Shaping a minibinder against HypA

A tyrosine near the start of the target's last strand juts into the binding site, next to a phenylalanine and a leucine, with a helix running alongside. The target is hydrogenase maturation factor HypA from Suipraeoptans intestinalis, and the binder is a 92-residue minibinder. Nothing here is measured: every structure and every effect on binding is a computed prediction.

Target sequence: MHELGIVFEIVKKLDEVVRQSGIDPSEIAEILLELGEASTIVPKYLKECWPAATDGTEFEHVEMEIQVVTATVRCKQCGKVYEYLNQGKVCPGCGSEACSIVTGREFYLKEIHLFYEEEEV

Starting binder: QRIRFDDDYYEAEIEEKGDNEYEAYVRAKKKDDDDDSFILYMAATKKKDGDDSKVTLTLHVRAPLNGDTPDFLSSDNNVLSSIFELLRRKLQ

Computed backbone of the complex, before any changes:
């Protein structure tokens, strides 16, 4: 399964960041990924595979969330930047189909969220 | 309102963004470039959840999952501990 291999690589990257930063793994509640919508990675399958990569590790309690980055392109004819999938794949300014990608290929560990609970006085 | 964290290697601006809501922007000292990018960005909030308060800390890493880890993590691991402590004190 393609996404299964990907989640194992994500755990490896998370472990690297944690070791370099001194974060206590037990305090991590969730990680946020930044994923471009023009990628071949499917968010649903990635999240479904996540427990298989974290089970038995220091991260088995960690939730994965995904922020999808809209695919945007620049028209090669008129220079207008537009949302590729929402615009029917043609430039709304001039109708050209010639474009180059600006966003939508992201693949990042964007944020680590830590939660601490304190009783009120 | 602004608060400064300052040590031998790093300086940080900590801004109050709202009631019990802070952001910290950390920069390496003696970095002599014109790049305005921060080496680390953190956000911290405190919210009530029933009878308890929850402190949330967000570390903005933006590390490529298919590439090298950004340089900010290879500098000095002590800066995160110092900023955590400062933010926790502010949120008490």
């Amino acid at each position: 399964m393609h996404e299964l291999g990907i989640v194992f690589e994500i755990v490896k990257k998370l472990d690297e960041v944690v070791r370099q930063s001194g974060i206590d793994p037990s305090e991590i509640a969730e990680i946020l990924l930044e994923l471009g919508e023009a990628s071949t990675i499917v968010p649903k399958y990635l999240k479904e595979c996540w427990p298989a990569a974290t089970d038995g590790t220091e991260f088995e309690h960690v939730e994965m969330e995904i922020q999808v980055v809209t695919a945007t392109v620049r028209c090669k004819q008129c220079g207008k930047v537009y949302e590729y999938l929402n615009q029917g794949k043609v430039c709304p300014g001039c109708g050209s189909e010639a474009c180059s990608i600006v966003t939508g290929r992201e693949f990042y560990l964007k944020e680590i969220h830590l939660f601490y609970e304190e009783e009120e006085v | 309102q602004r608060i400064r964290f300052d040590d031998d290697y790093y300086e940080a601006e900590i801004e109050e963004k709202g009631d019990n809501e802070y952001e910290a922007y950390v920069r390496a000292k003696k970095k002599d470039d014109d790049d305005d990018s921060f080496i680390l960005y953190m956000a911290a909030t405190k919210k009530k959840d029933g009878d308890d308060s929850k402190v949330t800390l967000t570390l903005h890493v933006r590390a490529p999952l298919n590439g090298d880890t950004p340089d900010f993590l290879s500098s000095d691991n002590n800066v995160l501990s110092s900023i955590f402590e400062l933010l926790r004190r502010k949120l008490q």

The binder's fifth strand and the loop after it pair with the target from Phe107 to Glu118, while its later loop and helix residues lie against target Lys13 to Ser21. All mutations are in the binder. Each variant is built on and compared with the current lead, initially the starting design.

Is complex formation favoured or disfavoured by valine 61 to leucine? Favoured, in the prediction. Just past the binder's pairing strand, valine touches target Val17 and Ile112 and makes a backbone hydrogen bond to Lys110. Leucine keeps these and also reaches target Leu109 and Glu111, probably filling the hydrophobic space between helix and strand more fully. This variant becomes the current lead.

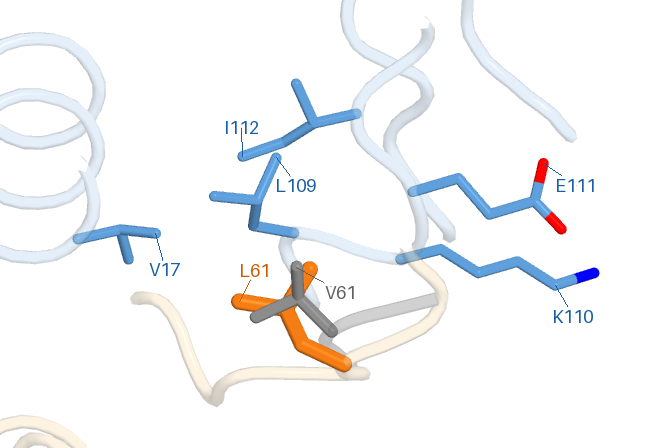
Valine 61 to leucine beside target Val17 and Leu109 to Ile112, with the old side chain gray, the new one orange and the target's residues blue. Here and below, any dashes link polar atoms that lie close in one sampled model; the text goes by what most predictions agree on, which may be fewer bonds.

Do arginine 62 to valine and threonine 69 to isoleucine leave binding intact? No, they are predicted to impair it. Valine still touches target Tyr108 but loses arginine's salt bridge to Glu34 and backbone bonds to Leu109 and Lys110. Isoleucine merely rests against target Lys13 and Glu16, where threonine makes hydrogen bonds. Both loop positions give up polar partners, so either could be responsible.

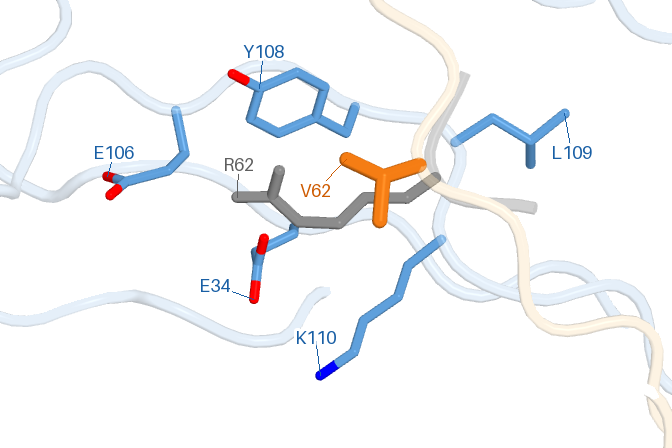
Arginine 62 to valine near target Glu34 and Tyr108.

Would swapping in aspartate 51 to glutamate, aspartate 52 to glutamate and phenylalanine 84 to proline be an upgrade? No, a predicted downgrade. At the entry to the pairing strand, neither glutamate holds a target contact, and backbone bonds to target Glu118 and Glu120 disappear. Proline gives up phenylalanine's contact with target Ile23 and may also distort the binder's helix.

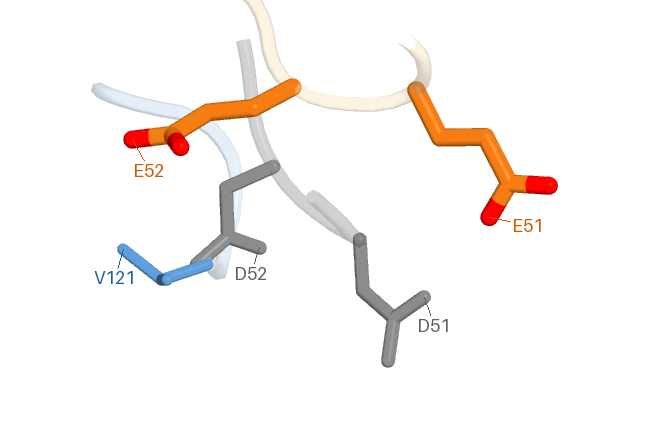
Aspartates 51 and 52 to glutamate near target Val121, with the old binder laid onto the new pose.

What do leucine 57 to lysine, proline 64 to aspartate and serine 74 to phenylalanine do to complex formation? It is predicted to be strongly disfavoured, with no reliable docked arrangement. In the current lead, Leu57 pairs with target Leu114, Pro64 lies against Tyr108, and Ser74 grazes Gln20. Bringing charges to two largely nonpolar spots is a plausible cause, though the mutations cannot be separated.

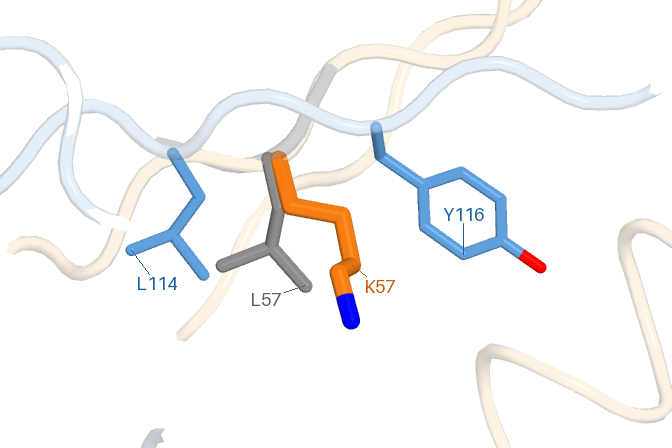
Leucine 57 to lysine beside target Leu114 and Tyr116.

Does a variant with leucine 61 to methionine and leucine 80 to aspartate at least match the current lead? No, its predicted binding falls far short, and its placement is uncertain. Methionine is more flexible than the leucine fitted against target Val17 and Ile112. Aspartate puts a charge where the binder's helix meets target Ser21. Either might unsettle the fit.

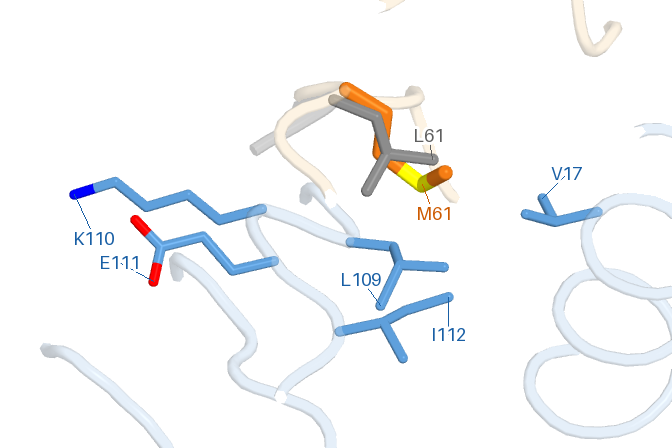
Leucine 61 to methionine among target Val17, Leu109 and Ile112.

Does aspartate 51 to tyrosine help or hurt binding? It hurts badly in the model, which finds no convincing complex. The aspartate's contact is a backbone bond to target Glu120, which tyrosine could in principle also make, so the contacts do not explain this large effect.

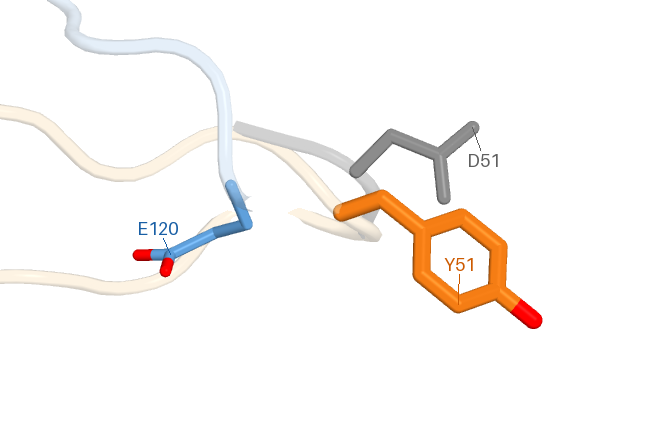
Aspartate 51 to tyrosine near target Glu120, with the variant laid onto the earlier design's pose.

Do leucine 61 to glutamate and phenylalanine 84 to asparagine favour or disfavour the complex? They are predicted to disfavour it heavily, leaving no dependable binding arrangement. Glutamate would bury a charge among target Val17, Leu109 and Ile112, and asparagine removes the ring that touches Ile23. Both changes likely weaken hydrophobic packing.

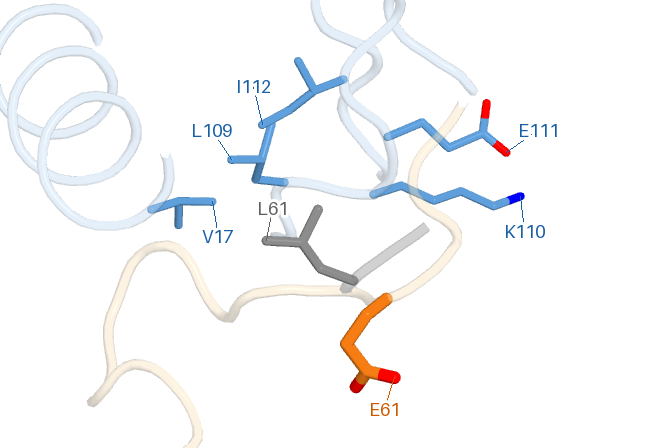
Leucine 61 to glutamate beside target Val17, Leu109 and Ile112.

Does binding survive arginine 62 to phenylalanine with asparagine 66 to phenylalanine? No, it is severely impaired in the prediction, and the binder cannot be placed with confidence. Arg62 and Asn66 touch target Tyr108 and Phe107 respectively, but aromatic neighbours do not guarantee room for more rings. Phenylalanine also cannot form the salt bridge to target Glu34.

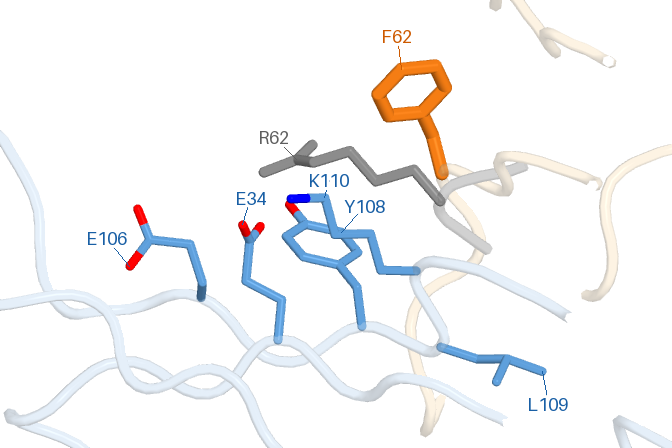
Arginine 62 to phenylalanine near target Glu34 and Tyr108.

Suppose histidine 60 to glutamine and arginine 62 to leucine go in together: is that an upgrade? No, the model gives a downgrade. On the pairing strand, glutamine gains a hydrogen bond to target Glu111 but loses contact with Lys110. Leucine keeps the backbone bonds and touches target Lys110, yet leaves Glu34 and Tyr108. Every replacement of Arg62 loses ground, suggesting that its charge and reach matter, although none is tested alone.

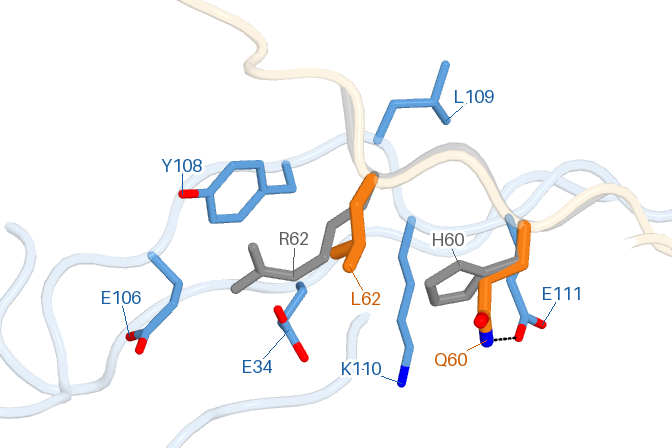
Histidine 60 to glutamine and arginine 62 to leucine near target Glu34, Tyr108, Lys110 and Glu111.

How does complex formation respond to serine 53 to lysine and serine 74 to threonine? It is predicted to be about the same. Lysine keeps the strand's backbone bond to target Glu118, loses serine's hydrogen bond to Glu120, and forms no salt bridge. Threonine only brushes target Glu16 and Gln20. The current lead stays.

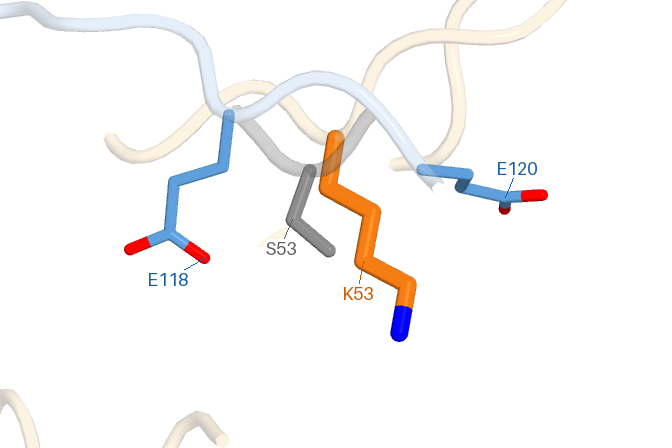
Serine 53 to lysine beside target Glu118 and Glu120.

Does a variant with alanine 63 to tyrosine, leucine 73 to glutamate and serine 75 to threonine clear the bar set by the current lead? No, it is predicted to fall well below it. Tyrosine keeps the backbone bond to target Leu109 and adds contacts with Lys13, Val17 and Glu16. However, glutamate loses leucine's hold on target Val17 and Gln20, threonine makes no lasting contact, and distant backbone bonds to Glu118 and Glu120 vanish. Local gains can accompany a poorer overall fit.

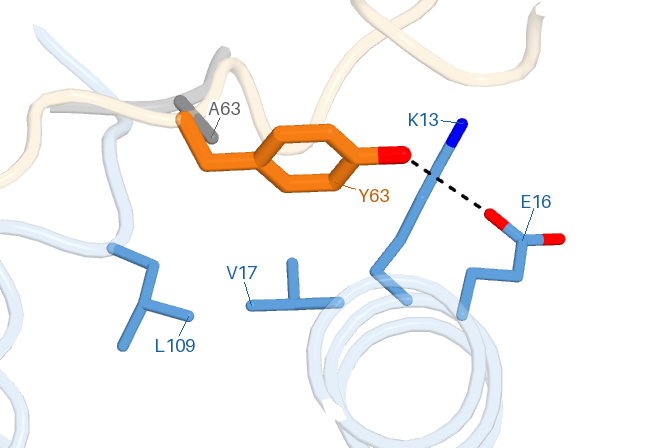
Alanine 63 to tyrosine among target Lys13, Glu16, Val17 and Leu109.

Do aspartate 51 to histidine and alanine 63 to leucine hurt or help? They help predicted binding. Histidine keeps the backbone bond to target Glu120 while removing a negative charge near that acidic tail. Leucine keeps the backbone bond to target Leu109 and adds packing against it and Lys13, though binder Leu61 loses touch with Leu109. Either mutation could supply the gain, and both pass into the current lead.

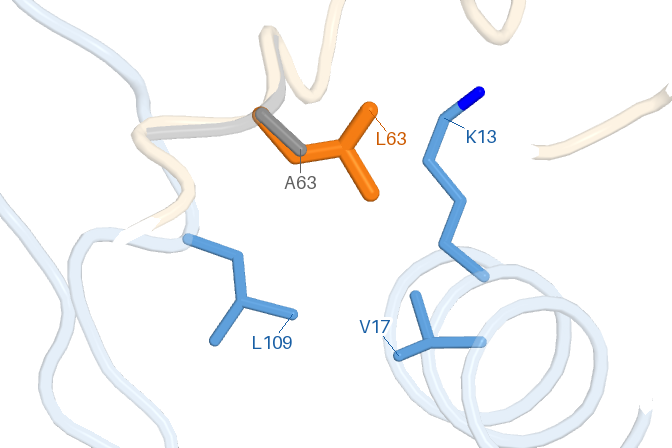
Alanine 63 to leucine among target Lys13, Val17 and Leu109.

Is the complex favoured or disfavoured by leucine 57 to arginine and arginine 88 to leucine? Strongly disfavoured, by prediction. Arg57 still pairs with target Leu114 and gains salt bridges to Glu27 and Glu117. But the binder's helix loses Arg88's links to target Glu27 and Tyr116, and bonds to Glu118 and Glu120 go too. The new salt bridges apparently do not make up for the wider disruption.

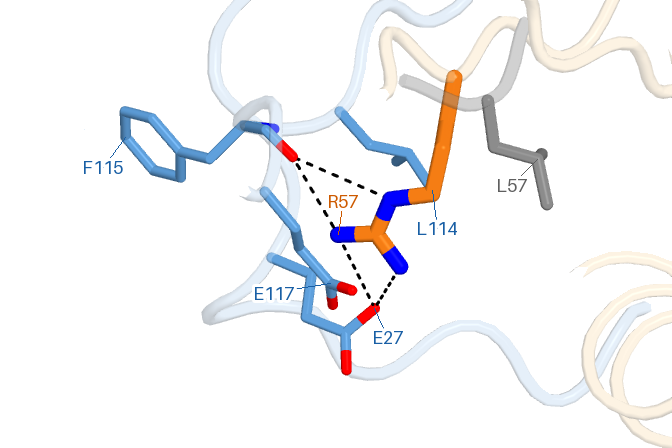
Leucine 57 to arginine near target Glu27, Leu114, Phe115 and Glu117.

Does threonine 58 to valine leave binding intact? Yes, predicted binding is essentially untouched. The two side chains have similar branched shapes, suit a strand, and lie against target Glu111 and His113. The hydroxyl seems dispensable, and the current lead is unchanged.

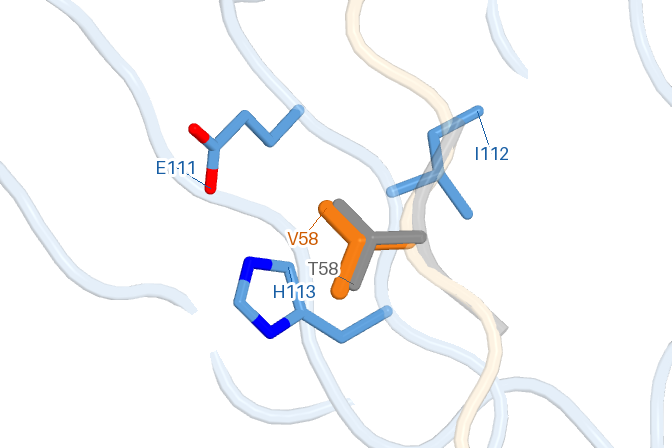
Threonine 58 to valine beside target Glu111 and His113.

Would leucine 57 to methionine, threonine 58 to valine and phenylalanine 84 to lysine make an upgrade? No, the prediction is more of a wash. Methionine and valine preserve the strand's contacts. Lysine leaves target Ser21 and Ile23 to touch Tyr116 and form a salt bridge with Glu27, which binder Arg88 gives up. This looks like an exchange of partners, and it is not carried forward.

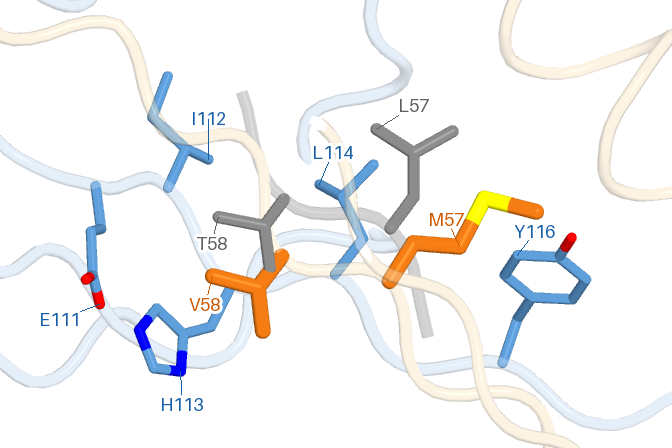
Leucine 57 to methionine and threonine 58 to valine along target Glu111 to Leu114 and Tyr116.

What happens to complex formation with histidine 60 to lysine and proline 64 to asparagine? It is predicted to be greatly disfavoured. Lysine touches target Glu111 but loses histidine's hydrogen bond and gains no salt bridge. Asparagine still meets target Tyr108, while nearby binder Asn66 slips off Phe107. Proline's rigidity may help shape this loop, though its role is not isolated.

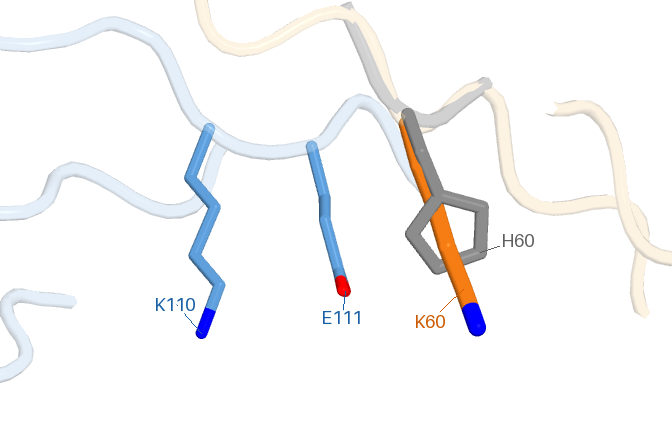
Histidine 60 to lysine beside target Lys110 and Glu111.

Is a variant with aspartate 52 to isoleucine, threonine 56 to aspartate and phenylalanine 84 to glutamate at least as good as the current lead? No, its computed binding is far poorer. Isoleucine removes a repulsion with target Glu117 but finds no partner. Asp56 adds a charge to the pairing strand and scarcely reaches target Tyr116, while Glu84 abandons Ser21 and Ile23. Backbone bonds to target Glu118 and Glu120 are also lost. The new negative charges may suit this acidic region poorly.

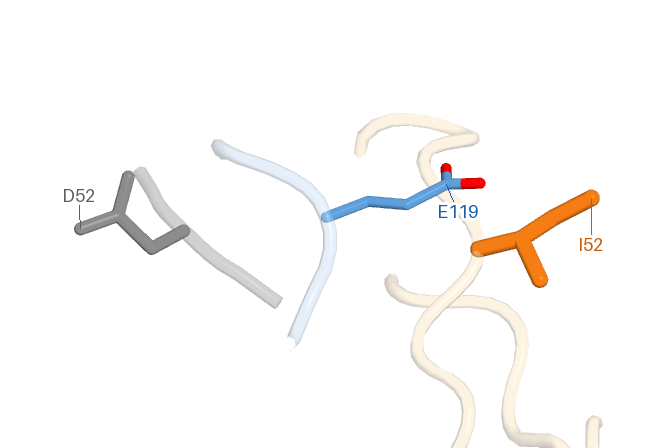
Aspartate 52 to isoleucine near target Glu119, with the old binder laid onto the new pose.

Do leucine 57 to isoleucine, serine 74 to leucine and serine 75 to threonine help or hurt? They are predicted to help. Isoleucine keeps both packing and backbone pairing with target Leu114, and its branching generally favours strands. The other two only skim the target's helix around Gln20, whose backbone gains a hydrogen bond from binder Asn78. Ser75's bond to that glutamine and Arg88's contacts with target Tyr116 are lost, so the contacts give no clear explanation. All three mutations join the current lead.

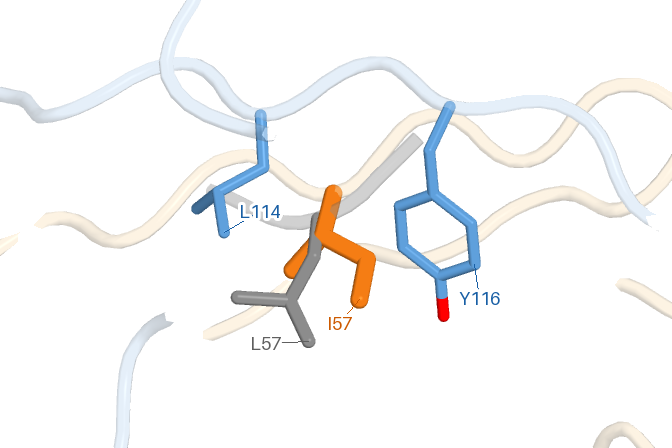
Leucine 57 to isoleucine beside target Leu114 and Tyr116.

Is complex formation favoured or disfavoured by valine 55 to glycine and isoleucine 57 to methionine? Sharply disfavoured, in the model. Glycine keeps the backbone bond to target Tyr116 but loses valine's packing on Tyr116 and Glu118, and neighbouring bonds to Glu118 and Glu120 break. Methionine retains its contacts with target Leu114 and is tolerated in an earlier variant, so a strand loosened by glycine is the likelier cause.

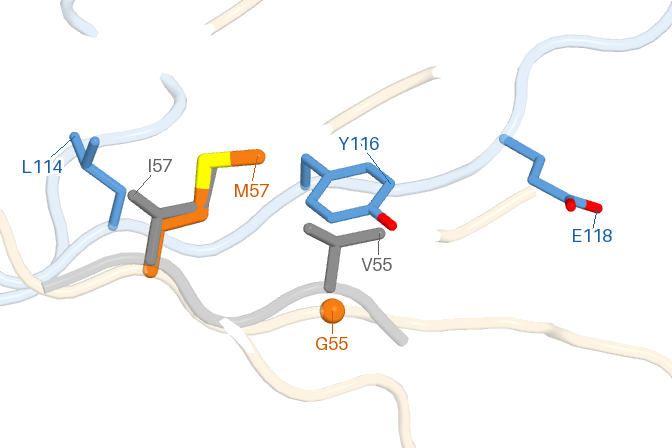
Valine 55 to glycine and isoleucine 57 to methionine beside target Leu114, Tyr116 and Glu118.

The best design overall carries His51, Ile57, Leu61, Leu63, Leu74 and Thr75. It is predicted to bind far better than the starting design, with a confidently modelled interface.

Final binder: QRIRFDDDYYEAEIEEKGDNEYEAYVRAKKKDDDDDSFILYMAATKKKDGHDSKVTITLHLRLPLNGDTPDFLLTDNNVLSSIFELLRRKLQ

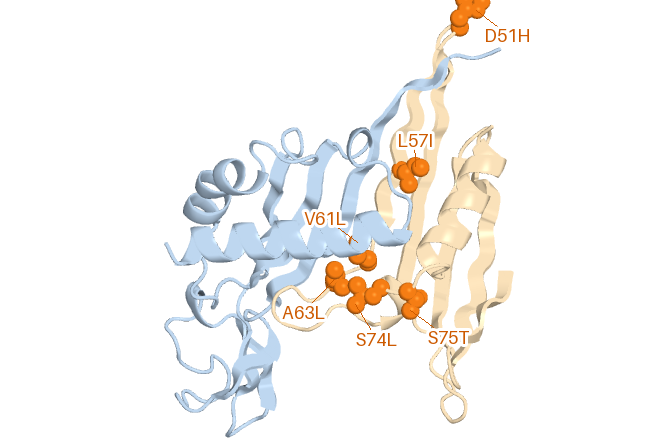
The whole final complex, with the target pale blue, the binder pale orange and side chains that differ from the start as orange spheres.

For this target, the predictions favour backbone pairing all the way from its Phe107 to Glu120. On the binder, that goes with valine at 55, a hydrophobic residue at 57, and leucines at 61, 63 and 65 covering target Ile112, Leu109 and Phe107. The favoured designs also keep His60 by target Glu111, Arg62 by Glu34, Pro64 on Tyr108, Thr69 by Lys13 and Glu16, and Arg88 by Glu27. Position 58 accepts threonine or valine, and 84 can use phenylalanine against target Ile23 or lysine against Glu27.

The predictions argue against tyrosine at binder position 51. Less certainly, since these come in combinations, they argue against charges at 57 or 61, glycine at 55, added acids at 56, 73, 80 or 84, and replacing Arg62 or Pro64. New contacts appear most useful when the strand pairing survives out to the target's acidic tail.